The target is a DUF503 domain-containing protein from Chloroflexota.

Target sequence: MIIGALELDLYLPEVRSLKEKRSVLKSLLARLRNTFNVAAAEVDKQDVWQSAVIGVATVTNSTRHADQIMNNAIHWIEDNYPQLMIVNHTSEIIS

Starting binder sequence: NSKEKYEEFKKKFSGKDAEVALRQFKIRKKYLEKAKENGEITAEEVDEELIDFFEVMDEAIEKLLNQ

A model of the two together, with the target as the first chain:
Amino acid sequence: MIIGALELDLYLPEVRSLKEKRSVLKSLLARLRNTFNVAAAEVDKQDVWQSAVIGVATVTNSTRHADQIMNNAIHWIEDNYPQLMIVNHTSEIIS
Amino acid sequence: NSKEKYEEFKKKFSGKDAEVALRQFKIRKKYLEKAKENGEITAEEVDEELIDFFEVMDEAIEKLLNQ
Repeated sequence: MIIGALELDLYLPEVRSLKEKRSVLKSLLARLRNTFNVAAAEVDKQDVWQSAVIGVATVTNSTRHADQIMNNAIHWIEDNYPQLMIVNHTSEIIS
Repeated sequence: NSKEKYEEFKKKFSGKDAEVALRQFKIRKKYLEKAKENGEITAEEVDEELIDFFEVMDEAIEKLLNQ
């Protein structure tokens, strides 16, 4: 059993309130889950309105597939949410 | 101006973190230039947003390097 874990540090320059951030993240997290069949959640900076840390996790039978899903998720976010910035990302394979 | 910030950023940082930031810069710039082309923002506003981009990235990378 292979687990791919991805952590994304996000900046949202167009957000002006915590309510607005949470609306954007709700959409982002739901679409990630639906598009990639992954677990996704905000995992840090819940009280900061222009920053967020989200976690993404996938379960698969191959390291290559876990890496593909994590890379595809990153690129999909960039393509579909050009109004936010991925400041940093880290990933880990747990097996 | 944003061109000066870009050059300062490139001189100050290297490695994986700088590469991530410069990739995000290209995406952010393309998004802002499209908004300008559509009449949504001015050229001055594009420049201001790109300066802010580098200030955010500078702070973020410095925090990672100090961990």

All structures and binding effects here are computed rather than measured, so they may be mistaken.

## Step 1: M57V

M57V, in the binder's third helix, is predicted to weaken binding. It trades a long, flexible methionine for a short, β-branched valine, which has less reach and is less at home in a helix. Neither version docks convincingly, though, so there are no contacts to explain the loss.

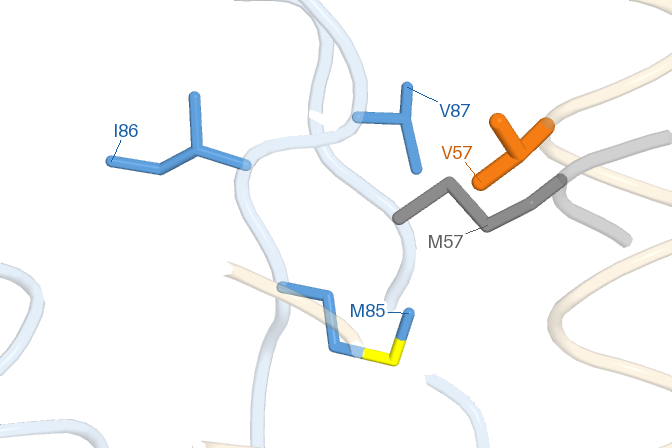
M57V near target M85, I86 and V87, with the old side chain in gray, the new one in orange and the target's residues in blue. Only one of the repeated predictions is pictured each time, with dashes for its possible hydrogen bonds; the description keeps to bonds found in a majority of the models.

## Step 2: R28S

On the binder's second helix, R28S is expected to hurt relative to the starting design. Serine gives up arginine's length, positive charge and helical preference. With the binder's placement uncertain before and after, we cannot tell which of these matters.

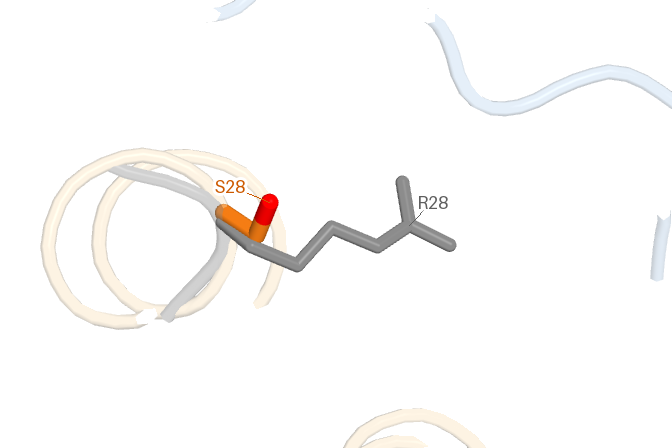
R28S, with the old binder laid onto the new pose and no target residue close enough to draw.

## Step 3: M57D+L64F

The helix 3 pair M57D+L64F is expected to reduce affinity. One mutation puts a short acid in place of a hydrophobic side chain, and the other adds aromatic bulk near the binder's C-terminus. The complex remains poorly defined, and their effects cannot be separated.

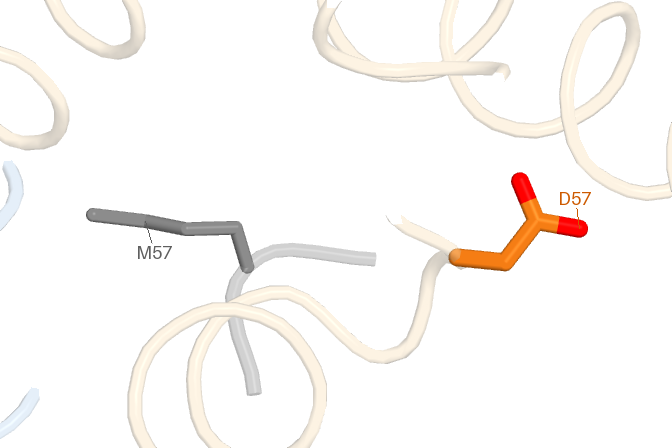
M57D, with the old binder superposed on the new pose and no target residue within drawing range.

## Step 4: Q24V

With Q24V in helix 2, the design is less likely to bind, by the model. Valine has no counterpart to glutamine's amide, which can both donate and accept hydrogen bonds. That may be the cost, but neither structure is reliable enough to show a lost partner.

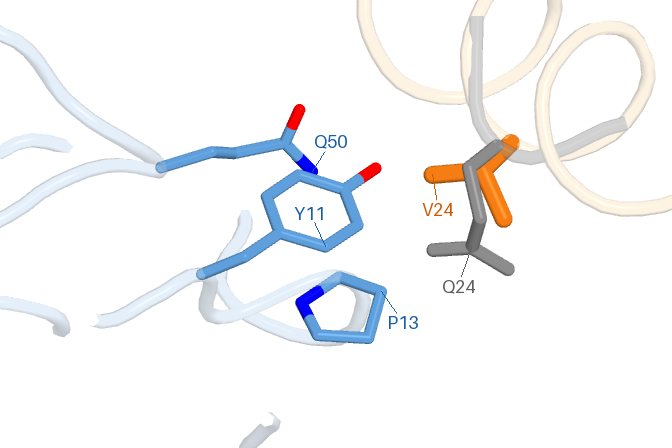
Q24V beside target Y11, P13 and Q50, with the old binder laid onto the new pose.

## Step 5: R23T+Q24Y

R23T+Q24Y, at neighbouring helix 2 positions, is predicted to impair binding. The binder loses a positive charge and exchanges a flexible amide for a large ring. No dependable binding mode emerges, so the cause stays open.

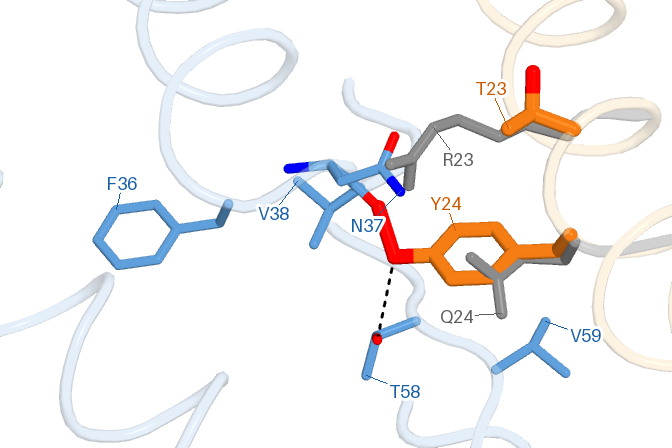
R23T+Q24Y with target F36, N37, V38, T58 and V59, the old binder overlaid on the new pose.

## Step 6: Y31E

Further along helix 2, Y31E is expected to hurt. An aromatic ring that can cover protein surface gives way to a carboxylate that prefers water. The docking is again too uncertain to tie that chemistry to a particular target residue.

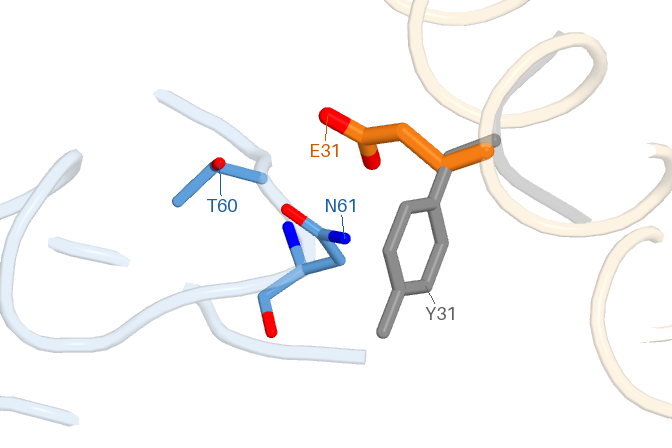
Y31E near target T60 and N61, with the old binder superposed on the new pose.

## Step 7: I27D+R28F

Together, I27D+R28F are predicted to weaken binding. They reverse the order of hydrophobic and charged residues in the middle of helix 2 and make the binder more negative. Without a trustworthy complex, neither mutation can be singled out.

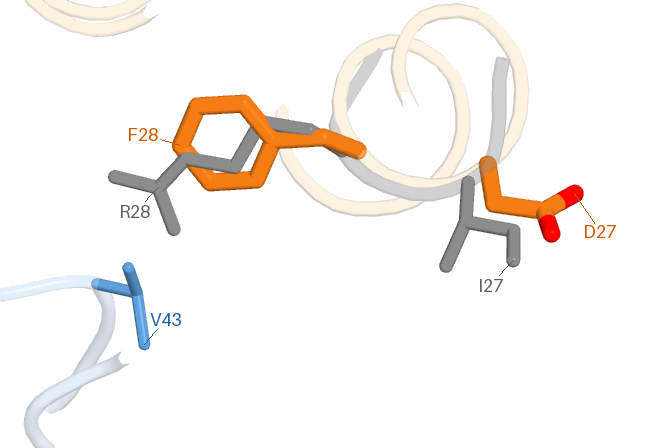
I27D+R28F and target V43, with the old binder laid onto the new pose.

## Step 8: V56W

V56W, in helix 3, is expected to reduce affinity. An indole needs far more room than a valine, so crowding is conceivable, but there are no reliable contacts to check this against. The starting sequence is still the best design so far.

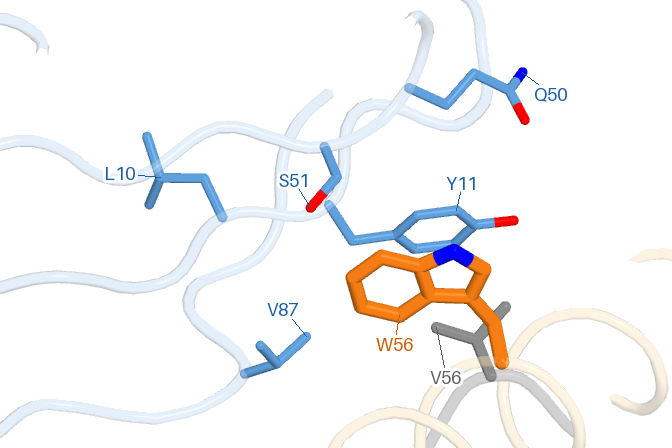
V56W among target L10, Y11, Q50, S51 and V87.

## Step 9: A35K

A35K, toward the end of helix 2, is predicted to strengthen binding. The binder now takes up a well-defined position, in which the new lysine forms a salt bridge with E14 on a target loop. A plausible reading is that a long polar side chain can reach a partner that alanine's methyl group cannot.

We can now read the rest of the interface as well. Binder helix 2 runs from target E78, on a helix, past the loop residues P82 and Q83 to P13 and E14. Binder helix 3 lies against the target strand carrying V87 and N88. A35K is carried forward in the best design so far.

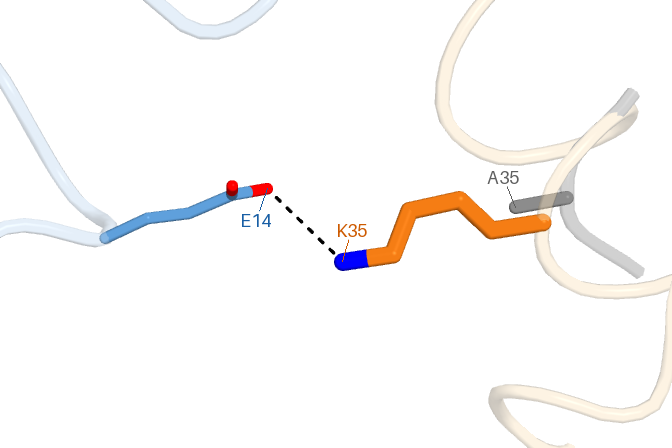
A35K next to target E14.

## Step 10: Y31R

Y31R is predicted to impair binding severely compared with the A35K design. Binder Y31, one turn from K35, hydrogen-bonds to target E14 and rests against E14, P82 and Q83. With arginine there, the binder no longer has a dependable placement.

A positive charge near E14 might look attractive, but tyrosine offers a rigid ring for the loops to lie against, with a hydroxyl at its tip. Since glutamate also fared worse here in the starting design, that combination probably matters more than a charge of either sign.

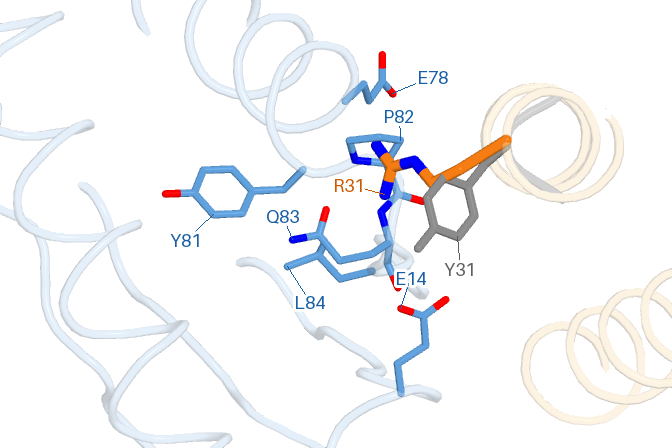
Y31R laid onto the earlier design's pose, with target E14, E78, Y81, P82, Q83 and L84.

## Step 11: R23E

The helix 2 charge reversal R23E is expected to reduce affinity. Binder R23 lies along target E78 and forms a salt bridge with it, whereas the glutamate makes no lasting contact with the target. Next door, binder Q24 also loses its hydrogen bond to E78.

Target E78 and D79 form an acidic patch, so the likely explanation is a lost attraction, perhaps with some repulsion added. R23 stays.

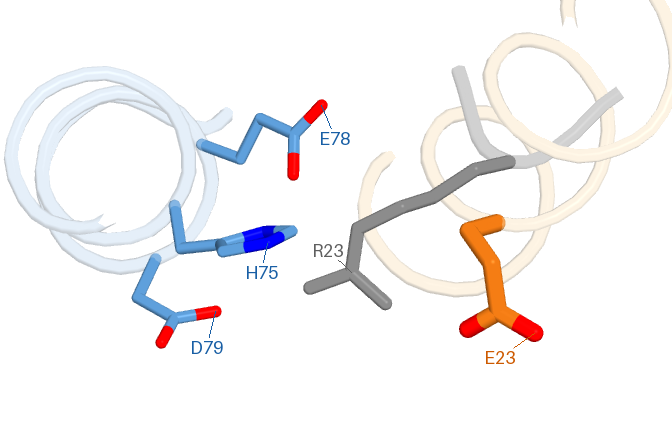
R23E with target H75, E78 and D79.

## Step 12: Q24H

By the model, Q24H makes the design far less likely to bind. From helix 2, the glutamine hydrogen-bonds to target E78 and to the backbone of I86, and also sits against I86, linking a target helix and a strand. The histidine variant cannot be placed with any confidence.

Histidine can form hydrogen bonds too, but its ring holds the donor and acceptor in a different geometry, and a backbone partner has little freedom to adjust. A need for glutamine's particular reach and amide would also fit the earlier results with valine and, in a pair, tyrosine.

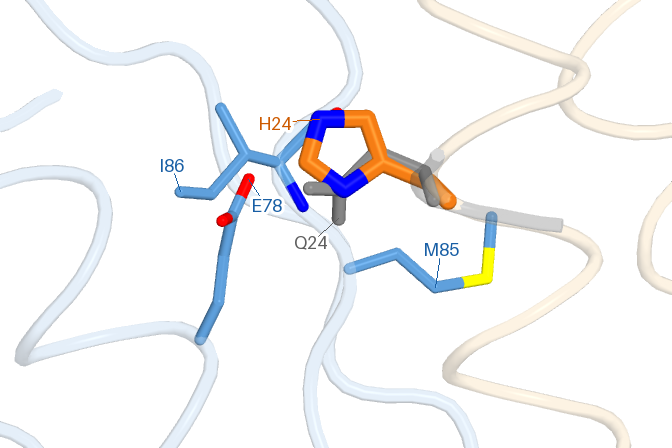
Q24H alongside target E78, M85 and I86.

## Step 13: K35Q

K35Q is predicted to leave binding about the same. The salt bridge to target E14 disappears, and the glutamine only grazes that residue. Further back on helix 2, binder R23 gains contact with target H75 and a salt bridge to D79, while binder Q24 trades its hydrogen bond to E78 for simple packing.

The salt bridge from position 35 therefore seems dispensable. Either the shifts elsewhere make up for it, or a long polar residue is enough to improve on alanine. The best design so far keeps K35.

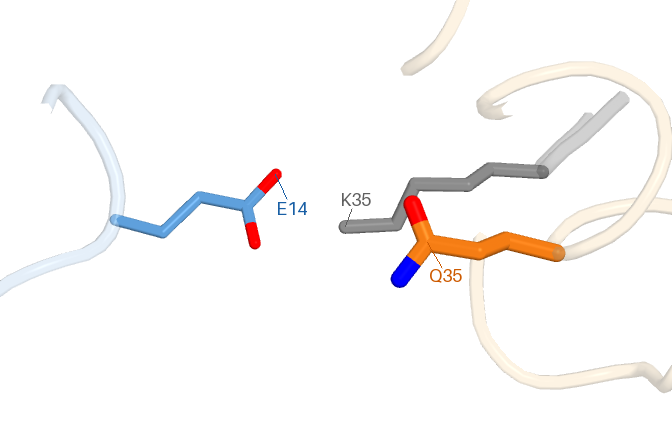
K35Q beside target E14.

## Step 14: R28F

R28F, this time alone, is expected to hurt a great deal. In the best design so far, binder R28 leans on P13 in a target loop, and with phenylalanine the docking becomes unreliable.

Aromatic rings often pack well against proline, so that contact does not by itself explain so large a loss. Taken with the serine result, it suggests that this helix 2 position benefits from a long, flexible, positively charged side chain, which would suit a site near target E14.

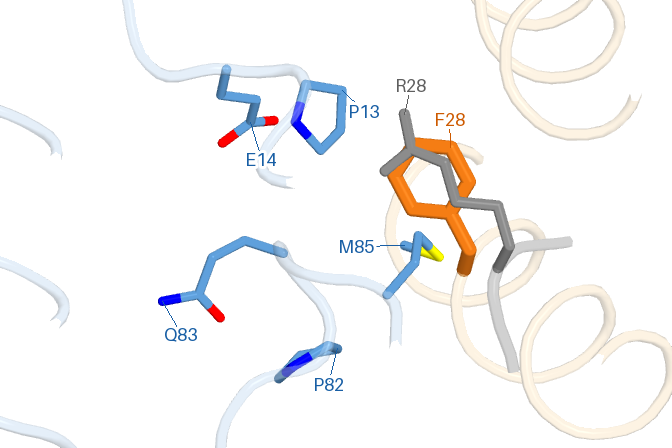
R28F with target P13, E14, P82, Q83 and M85.

## Step 15: I27N

In the middle of helix 2, I27N is expected to enhance affinity greatly. The isoleucine sits against target E78 and P82, while the asparagine hydrogen-bonds to the backbone of E78 and to D79. The end of a helix typically exposes carbonyl groups, and this one is acidic too, so a small amide probably satisfies polar groups that isoleucine could only cover.

The surrounding contacts adjust. Binder R28 gains a hydrogen bond to the backbone of target P82, and binder R23 moves its packing from E78 to H75. Binder Q24 now rests on E78 instead of hydrogen-bonding to it, and binder M57 comes away from target V87. Some of the benefit may come from this reseating. I27N joins A35K in the best design so far.

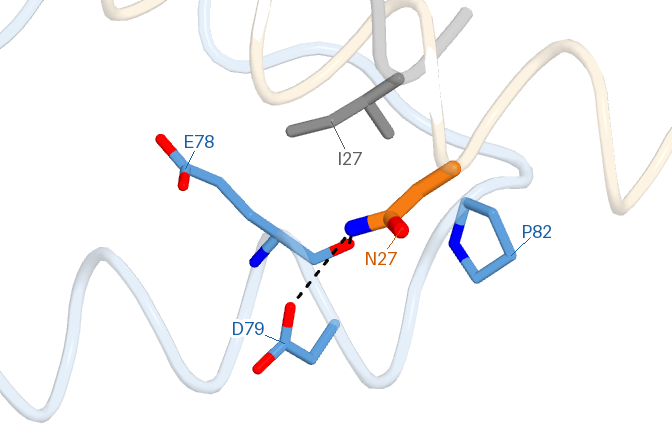
I27N near target E78, D79 and P82.

## Step 16: V20S+L64K

V20S+L64K is predicted to strengthen binding by a wide margin. Early in binder helix 2, V20 only brushes target E78, whereas serine forms a hydrogen bond with it. Late in helix 3, the leucine's packing against target N88 becomes a hydrogen bond from lysine.

In both places a hydrophobic side chain facing a polar target residue gives way to one that can pair with it, which is the likely source of the gain. The mutations arrive together, so neither can be credited alone. Although binder R23 loses its packing against target H75, both are carried forward with I27N and A35K.

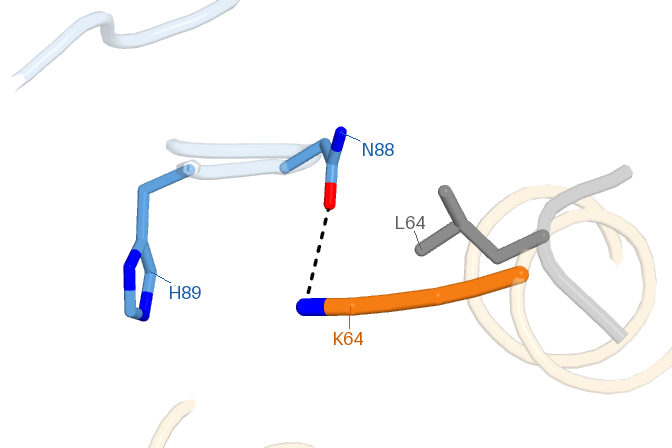
L64K beside target N88 and H89.

## Step 17: F53Y

Adding a hydroxyl in helix 3 through F53Y is predicted to impair binding. Both rings lie against M85 on the target strand, so the contacts do not account for the difference. One possibility is that the hydroxyl is partly shielded from water without finding a partner. The phenylalanine is retained.

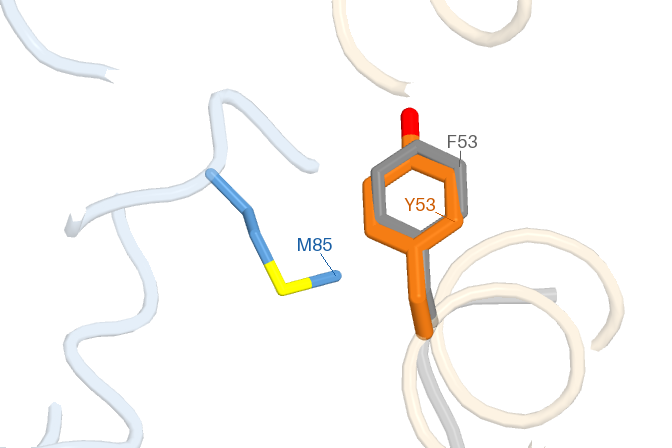
F53Y with target M85.

## Step 18: R28Y+V56I

The model makes R28Y+V56I less likely to bind than the best design so far. On helix 2, binder R28 by now has a salt bridge to target E14 as well as its hydrogen bond to the P82 backbone. Tyrosine loses both and makes only glancing contact with P13 and P82.

On helix 3, isoleucine nestles against target Y11 and M85 just as valine does, and elsewhere binder R23 regains its packing against H75. The lost polar contacts cast suspicion on R28Y, but this pair alone cannot settle the matter.

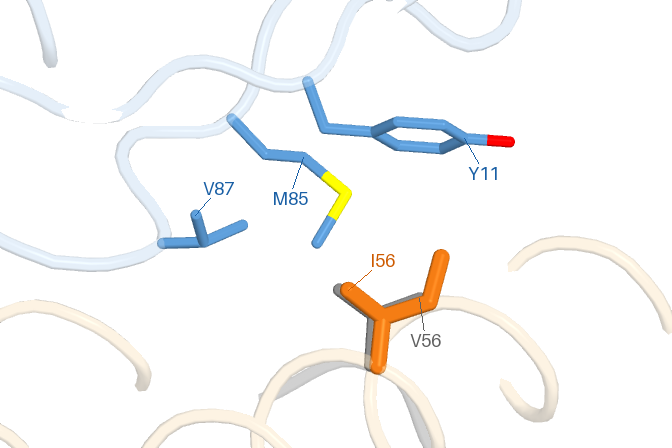
V56I among target Y11, M85 and V87.

## Step 19: R28Y

R28Y by itself is also expected to reduce affinity. The links to target E14 and the P82 backbone again give way to light contact with P13 and P82, and the return of binder R23's packing against H75 does not compensate.

The tyrosine is thus sufficient for a predicted loss, while the effect of V56I alone remains unknown. Serine, phenylalanine and tyrosine all fall short of arginine here, plausibly because none has the reach and charge to engage both target loops.

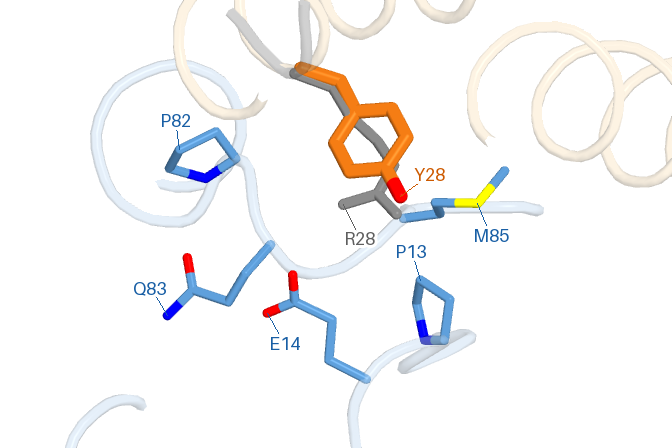
R28Y with target P13, E14, P82, Q83 and M85.

## The resulting design

The best design overall is the one from step 16, carrying V20S+I27N+A35K+L64K. It is predicted to bind far better than the start, and its interface is modelled with confidence.

Final binder sequence: NSKEKYEEFKKKFSGKDAESALRQFKNRKKYLEKKKENGEITAEEVDEELIDFFEVMDEAIEKKLNQ

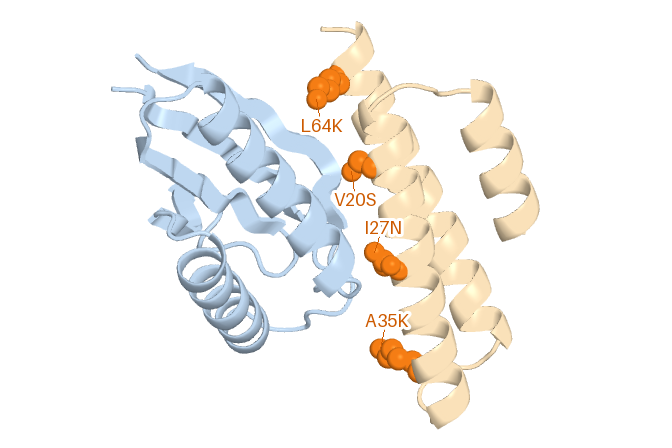
The whole final complex, with the target in pale blue, the binder in pale orange and the side chains that differ from the start as orange spheres.

## What this target wants from a binder

The predictions favor a polar face on binder helix 2 opposite the target's acidic helix. Small hydrogen-bonding residues suit positions 20 and 27: serine pairs with target E78, and asparagine with D79 and the E78 backbone. Position 23 favors arginine, which forms a salt bridge with E78 and a hydrogen bond with H75. Position 24 favors glutamine, whose amide reaches the backbone of target I86.

Opposite the target loops bearing E14 and P82, the preferred binder residues are arginine at 28 and tyrosine at 31, each touching both loops. Position 35 is more tolerant, with lysine and glutamine doing about equally well.

Binder helix 3 supplies most of the hydrophobic contact in the model. F53, V56 and M57 gather around target M85, with V56 also meeting Y11, and binder A60 sits against target V87. At the edge, binder K64 hydrogen-bonds to target N88, though its benefit is seen only together with S20.

The predictions argue against an acid at binder position 23, histidine at 24, a small or aromatic residue at 28, a charged replacement for Y31 and a hydroxyl on F53. Overall, they favor nonpolar side chains around target M85 and V87, and well-placed hydrogen-bond donors and positive charges facing E14, E78 and D79.